Residue replacements in a nanobody against a WYL domain-containing protein

The nanobody covered a largely hydrophobic surface of its target, a WYL domain-containing protein from Planctomycetota. This surface joined several strands and loops to a short helix and was bordered by acidic side chains. All structures and binding effects described here were predicted, and none was measured.

Target sequence: MADSIRRILTQAARRSDDLVVQFDYCDAKGQTTRRVVSPIRFVSQDRFLGLCLCREEPRQFYLDRCSNAELLNAADVLMPMPMLATAG

Starting nanobody sequence: EVQLVESGGGLVQPGGSLRLSCAASGGTSSSNTVGWFRQAPGKEREFVAAIHTLVGLTAYADSVKGRFTISADNSKNTAYLQMNSLKPEDTAVYYCAKGFRFIGADWGQGTLVTVSS

Computed backbone of the complex, before any changes:
């Protein structure tokens, strides 16, 4: 899981103008939230620095606390939420 | 709450150009995602364009791709919509909005664009 998110983050960083990463993040209190992040750089083997688009600030994320990581196009995350996301 | 003030609307001939501005001011900002929507009389409001002002990501509705360009000047807390090759179908009130995916977004009052010969 951490290896797959590392590859996804690397892909997004290579195309940072077009791609972002969506994932579920489990915080220190055990609460899981959906994050949409523009990755900046890895800060260690187990952490990366990214700009959280919904929270509007840079944050460090532990790779092993991320799940369900997915590459998204900017068009998919900047547009208003379509109902298709709930139809699946 | 952030206040959004649109400007730059007006009357223009088909094929003409206009640049809309959306100036943000006030206290706590809700988002770095700024977008433009438009609403023609008797129609639902529709998405036009968006930009994330920190990372520069953009998105456009298909109907305006290649004709409209969204940009931002962070030093002025202002987003711009450059509208080229305007058509009568672009006639609408244009609204600026600020909010990630526009959920609970802050909205401006609107600026009228009329494209008519």
């Amino acid at each position: 899981m951490a290896d797959s998110i590392r590859r996804i983050l690397t892909q997004a960083a290579r195309r940072s103008d077009d791609l972002v990463v969506q994932f579920d993040y489990c915080d220190a209190k055990g609460q899981t939230t959906r994050r949409v992040v523009s990755p900046i750089r890895f800060v260690s083997q187990d952490r990366f620095l990214g700009l959280c688009l919904c929270r509007e600030e840079p944050r460090q994320f532990y790779l092993d606390r991320c799940s369900n990581a997915e590459l998204l196009n900017a068009a998919d995350v900047l547009m208003p939420m379509p109902m298709l996301a709930t139809a699946g | 709450e952030v206040q959004l003030v649109e400007s730059g609307g007006g009357l223009v001939q088909p094929g003409g150009s206009l640049r809309l501005s959306c100036a943000a001011s006030g206290g706590t900002s809700s988002s770095n995602t700024v977008g433009w929507f438009r609403q023609a009389p008797g129609k639902e409001r529709e998405f036009v364009a968006a930009i994330h002002t920190l990372v520069g990501l953009t998105a456009y509705a298909d109907s305006v791709k290649g004709r409209f360009t969204i940009s931002a000047d962070n030093s002025k807390n202002t987003a711009y919509l450059q509208m080229n090759s305007l058509k009568p179908e672009d006639t609408a009130v244009y609204y600026c909005a600020k909010g990630f995916r526009f959920i609970g977004a802050d909205w401006g009052q609107g600026t009228l664009v009329t494209v008519s010969s």

Residues were numbered sequentially along each chain, without an antibody numbering scheme. At the start, CDR1 met target E56, CDR2 lay across target L51, L53 and the helix, and CDR3 reached from target L53 to M81. Framework residues F37 and F47 rested against target P80. Each trial altered the baseline, the best nanobody so far, and was compared with it.

Trial 1 combined N32->Q in CDR1 with H52->Q in CDR2. N32 had hydrogen-bonded to target E56, and H52 had rested on target L53. The variant ranked far higher and became the baseline. Q32 kept only a backbone bond to E56, but Q52 bonded to that residue while contacting target L51 and L78, and binder T33 gained bonds to E56 too. A richer network around the carboxylate probably helped, although neither replacement was tested alone.

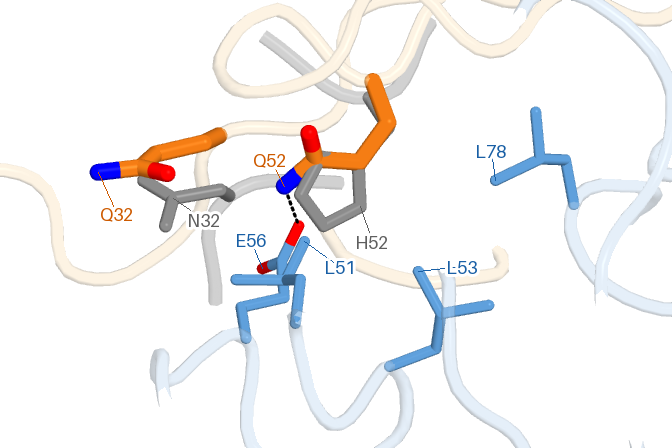
N32->Q and H52->Q near target L51, L53, E56 and L78, with old side chains gray, new ones orange and target residues blue. Throughout, dashed lines are the polar contacts of just the one model drawn; the text counts only contacts that most of the models share.

Trial 2 paired G56->N in CDR2 with F102->L in CDR3. G56 had grazed target D17, and F102 had lain against target P80. Predicted affinity increased, and both replacements were carried forward. N56 only brushed target S16 and D17, while L102 kept the proline contact. Binder F100 traded target E56 for L78, a better chemical match for its ring, though binder R101 lost a bond to the target M79 backbone. The source of the gain remained uncertain.

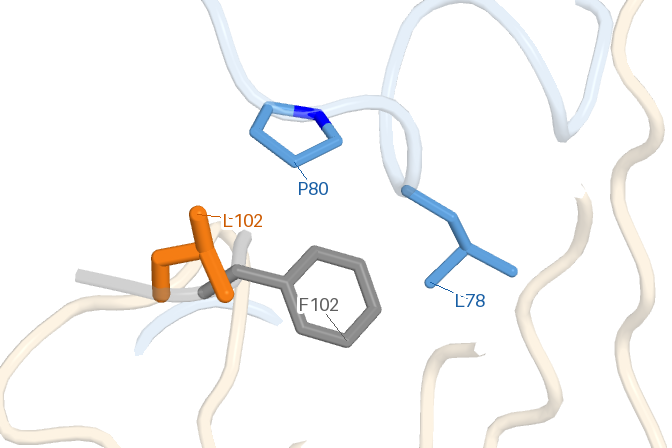
F102->L with target L78 and P80.

Trial 3 made T58->K in CDR2, where threonine had bonded to the target D17 backbone through both its own backbone and its side chain. The variant scored above the baseline and replaced it. K58 retained only the bond between backbones, so the contacts did not explain the gain. A positive charge near the acidic D17 and D18 may have been favorable.

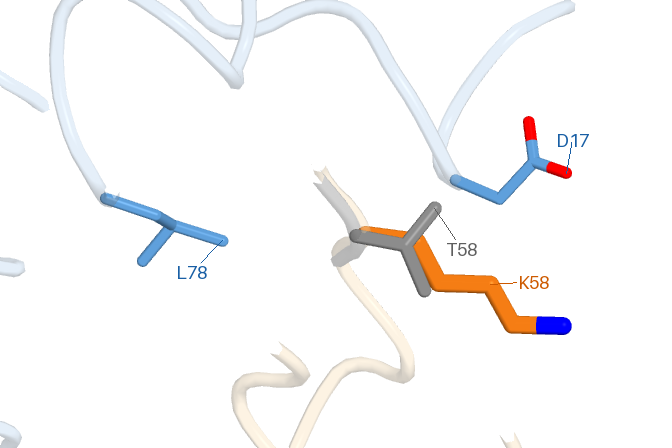
T58->K with target D17 and L78.

Trial 4 introduced R101->E in CDR3. The arginine had donated hydrogen bonds to the backbone of target D76 and V77 and lain against V77 and P80. Predicted affinity decreased sharply. E101 made no lasting contact, and binder F37 and L102 slipped from target P80 to M79. Backbone carbonyls at the end of a helix suit a positive donor, so a carboxylate was probably a poor partner.

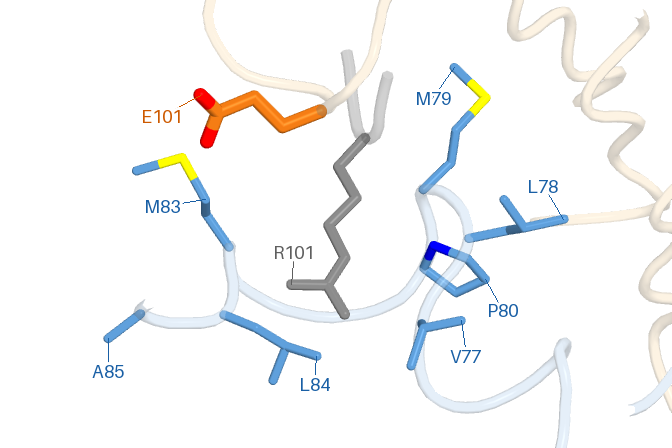
R101->E with target V77, L78, M79 and P80.

Trial 5 tested S30->I, at a CDR1 position that had only skimmed target E56. The design ranked far lower. Isoleucine made the same marginal contact, leaving the size of the loss unexplained. A branched, hydrophobic side chain may have disturbed the loop.

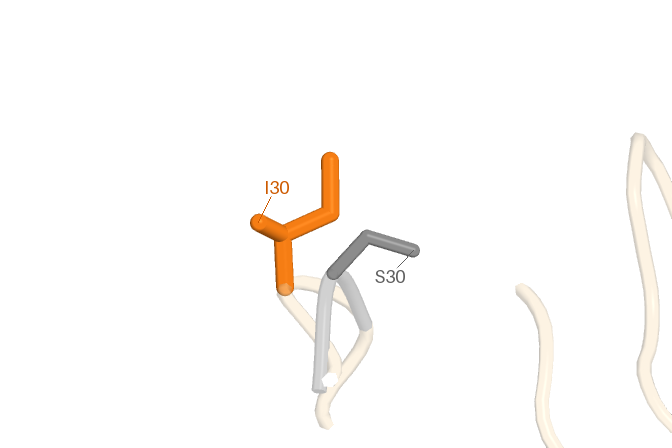
S30->I, with no target residue close enough to be drawn.

Trial 6 combined K58->T with R101->L, at the residues bonded to target D17 and to target D76 and V77, respectively. It scored far below the baseline. T58 regained its extra bond to D17, but L101 made only glancing contacts, and binder F100 and L102 lost target V77 and P80. Giving up the lysine presumably cost something, and leucine could not supply the hydrogen bonds of arginine.

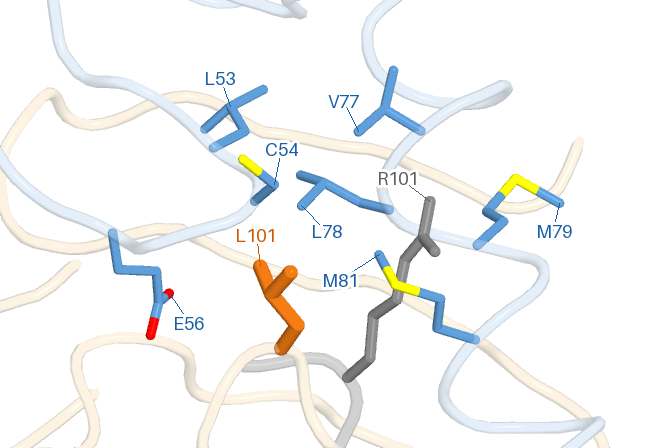
R101->L with target L53, C54, E56, V77 and L78.

Trial 7 introduced Q32->R and F100->R. The Q32 backbone had bonded to target E56, while F100 in CDR3 had covered target L53, C54, V77 and L78. A large decrease in predicted affinity followed. R32 kept the backbone bond, and R100 formed a salt bridge with E56 and a bond to the C54 backbone. However, the pose shifted and binder R101 lost V77. The new polar contacts apparently could not make up for leaving the hydrophobic patch.

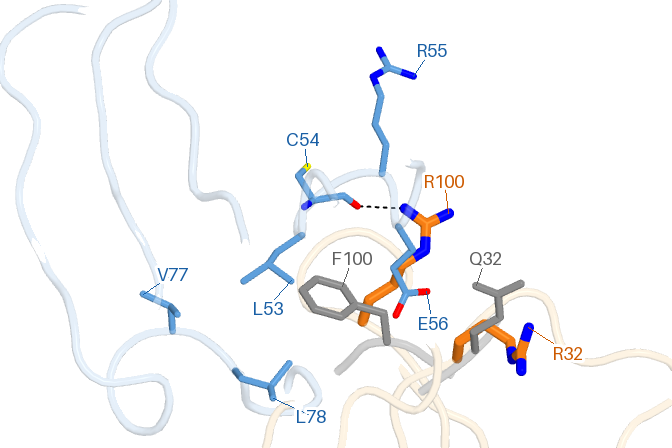
Q32->R and F100->R with target L53, C54, E56, V77 and L78.

Trial 8 restored two starting residues through Q32->N and Q52->H. Both glutamines had bonded to target E56, and Q52 had also touched target L51. The variant ranked far lower. N32 preserved the backbone bond, but H52 contacted target L53 instead of E56, and binder T33 lost its backbone bond to E56. This mirrored trial 1 and supported the importance of that network.

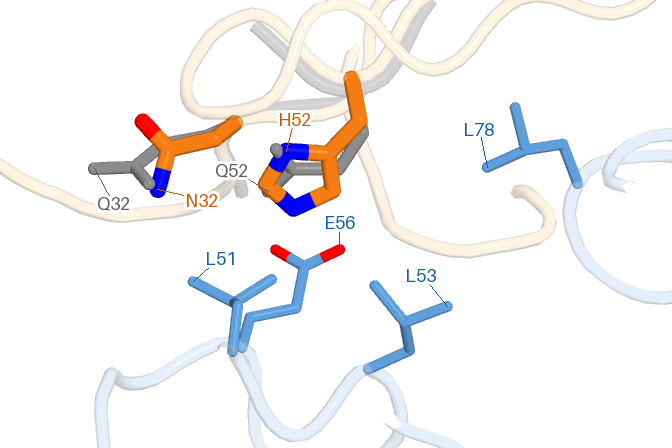
Q32->N and Q52->H with target L51, L53, E56 and L78.

Trial 9 paired Q32->N with L102->F, at positions that had contacted target E56 and P80, respectively. The variant ranked about level with the baseline, which was retained. Both contacts survived, and binder F100 moved from target L78 toward E56. Unless the two effects cancelled, both positions tolerated these similar side chains, pointing to position 52 as the likelier driver of trials 1 and 8.

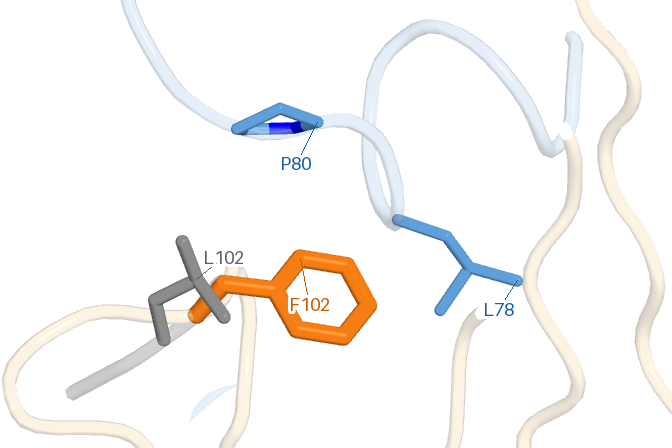
L102->F with target L78 and P80.

Trial 10 combined L54->I in CDR2 with F100->K. L54 had leaned on target L51, and F100 had spanned target L53, C54, V77 and L78. Predicted affinity decreased. I54 still reached L51, whereas K100 turned toward target R55 and E56, and binder R101 again lost V77. The loss of the ring was the more plausible cause, though it was not isolated.

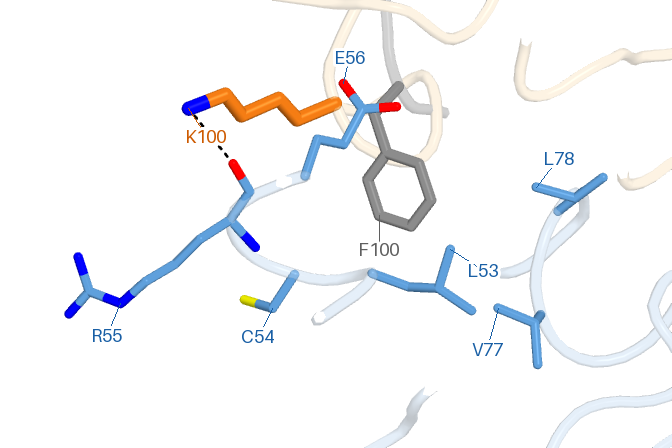
F100->K with target L53, C54, R55, E56, V77 and L78.

Trial 11 made K58->H, at the residue whose backbone paired with that of target D17. The design scored below the baseline. H58 kept this bond and also rested against D17, while binder F37 and F47 lost target P80. Histidine, like threonine, is mostly uncharged, so the result fitted a benefit from the charge of lysine.

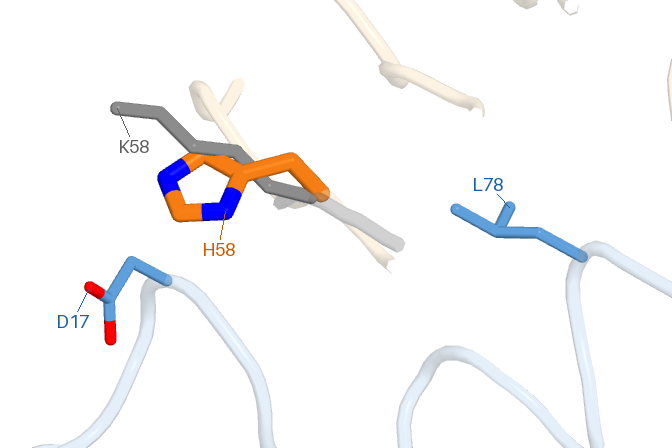
K58->H with target D17 and L78.

Trial 12 combined S31->K in CDR1 with L57->V in CDR2. S31 had hydrogen-bonded to target E56, and L57 had nestled among target D17, D18, V20, L53, A74 and L78. The pair ranked far lower. K31 hardly reached E56, and V57 retained only D17 and L78, although binder K58 gained a salt bridge with D17. Either the lost bond or the underfilled pocket could have been responsible.

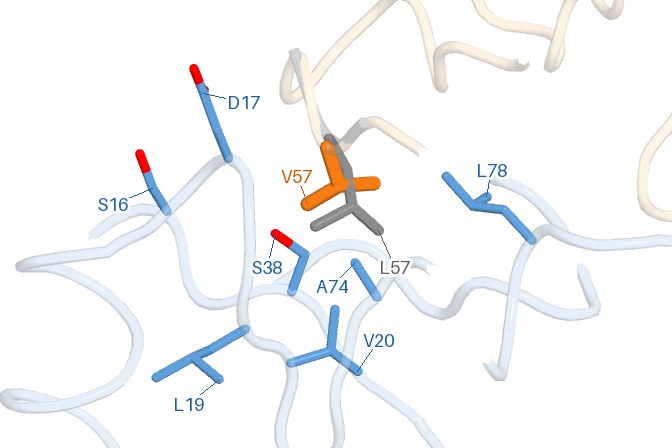
L57->V with target D17, V20, A74 and L78.

Trial 13 introduced L54->T and L57->Y, replacing the leucines that had met target L51 and filled the pocket beside target V20. The variant scored far below the baseline. It could not be placed reliably on the target, so no new contacts could be assigned. Tyrosine may have been too large for the pocket, and threonine offered less nonpolar surface to L51.

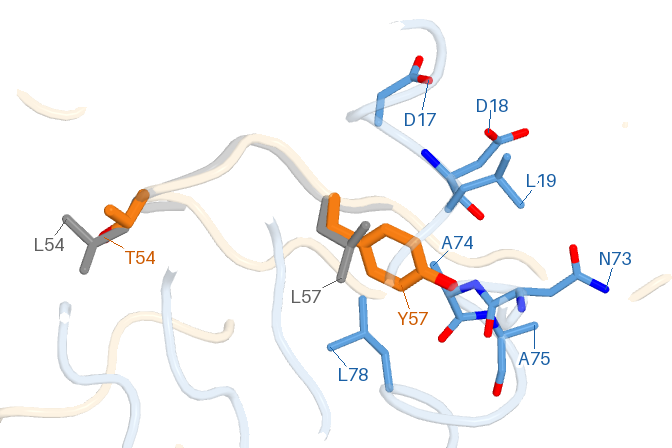
L54->T and L57->Y, with the variant laid onto the baseline pose near target D17, D18, A74 and L78.

Trial 14 tested T33->Q in CDR1, where both backbone and hydroxyl had bonded to target E56. Predicted affinity decreased steeply. Q33 instead touched target L78 and bonded to its backbone, while binder F100 lost target V77 and L78, and binder Q52 lost target L51. The longer side chain apparently overshot E56 and crowded its neighbors.

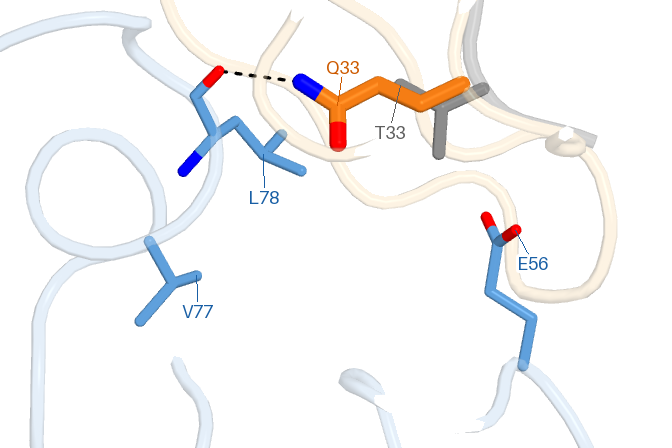
T33->Q with target E56, V77 and L78.

Trial 15 paired F100->G with R101->H. These neighbors had together covered target L53, C54 and the end of the helix through P80. The result ranked far lower. G100 had no persistent contact, and H101 merely grazed target V77 and M81. Losing the ring and the long donor together probably left CDR3 with little grip.

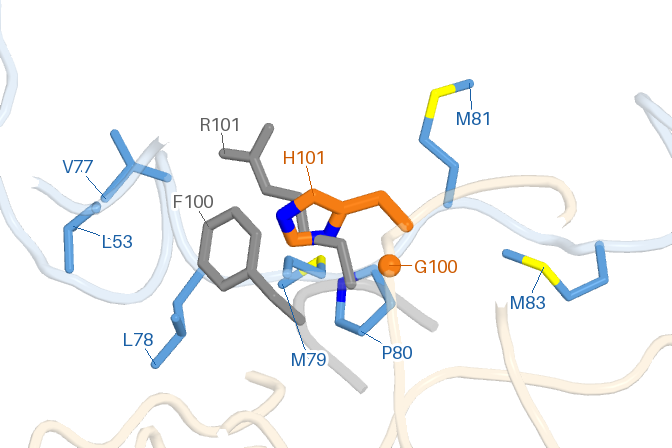
F100->G and R101->H with target L53, V77, L78, P80 and M81.

Trial 16 combined L57->Y, in the pocket beside target V20, with R101->P, at the residue bonded to target D76 and V77. It scored far below the baseline, and its binding position was uncertain. Both variants containing Y57 thus lacked a reliable pose, which suggested a size limit. Proline, which donates no hydrogen bonds and constrains the backbone, could also have been responsible here.

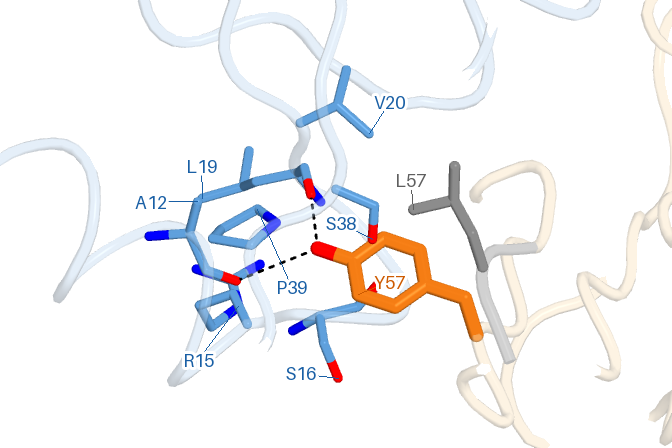
L57->Y with target S16, L19, V20 and S38.

Trial 17 made R101->V alone, removing the side chain that had bonded to target D76 and V77 and touched P80. The decrease in predicted affinity was large. V101 still met P80 but formed neither bond, and binder F37 and F47 lost that proline. Nonpolar contact alone appeared insufficient at this position.

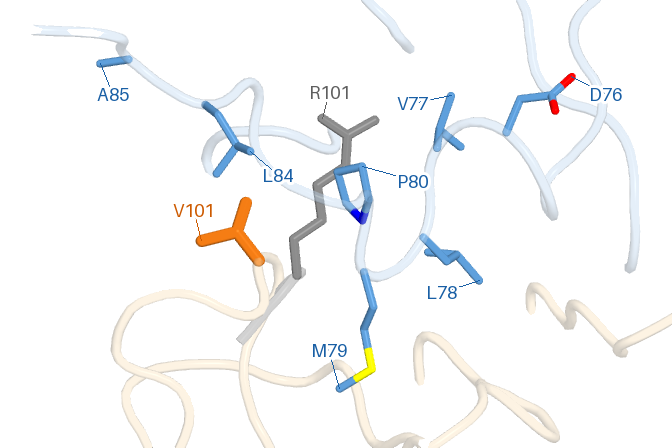
R101->V with target D76, V77, L78 and P80.

Trial 18 tested T33->M, again at the threonine bonded to target E56. The variant ranked far lower. M33 lay against target L78 and made no bond to E56. Since polar glutamine and nonpolar methionine behaved similarly, the position probably needed the short reach and hydroxyl of threonine.

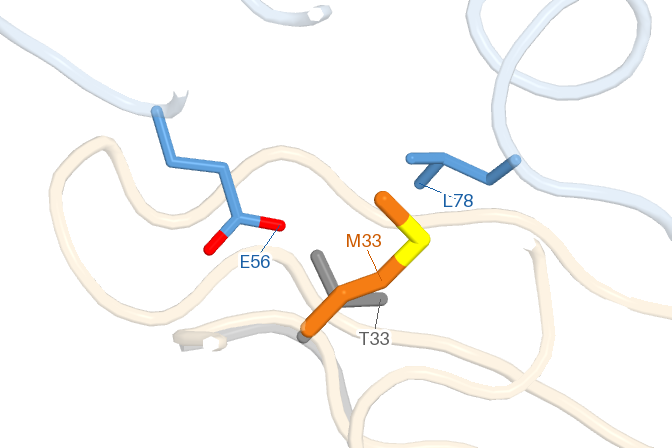
T33->M with target E56 and L78.

The best design was the baseline established in trial 3, carrying N32->Q, H52->Q, G56->N, T58->K and F102->L. It ranked far higher than the starting nanobody, and its interface was predicted with confidence.

Final nanobody sequence: EVQLVESGGGLVQPGGSLRLSCAASGGTSSSQTVGWFRQAPGKEREFVAAIQTLVNLKAYADSVKGRFTISADNSKNTAYLQMNSLKPEDTAVYYCAKGFRLIGADWGQGTLVTVSS

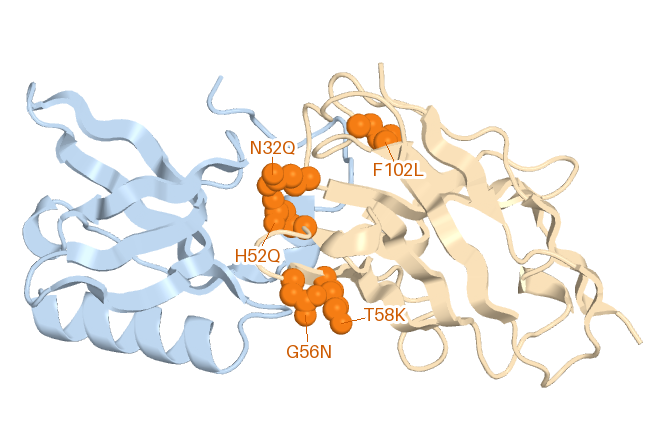
The final complex, with the target pale blue, the nanobody pale orange and side chains that differ from the start as orange spheres.

The predictions favored neutral hydrogen-bond donors around target E56, supplied by binder S31, T33 and Q52 and the backbone of residue 32. Next to this network, they favored hydrophobic cover: binder F100 over target L53, C54, V77 and L78, and a leucine-sized side chain at binder position 57 in the pocket by target V20 and A74. Binder L54 and V55 covered target L51, while F37, F47 and either leucine or phenylalanine at 102 met target P80. Positive side chains were preferred at two binder positions, arginine at 101 for the backbone of target D76 and V77, and lysine at 58 near target D17.

The predictions argued against replacing binder R101, lengthening T33 or placing isoleucine at 30. They also disfavored charged residues or glycine at 100 and valine or tyrosine at 57, although these were tested only alongside other replacements. New salt bridges did not rescue variants that had given up hydrophobic contact.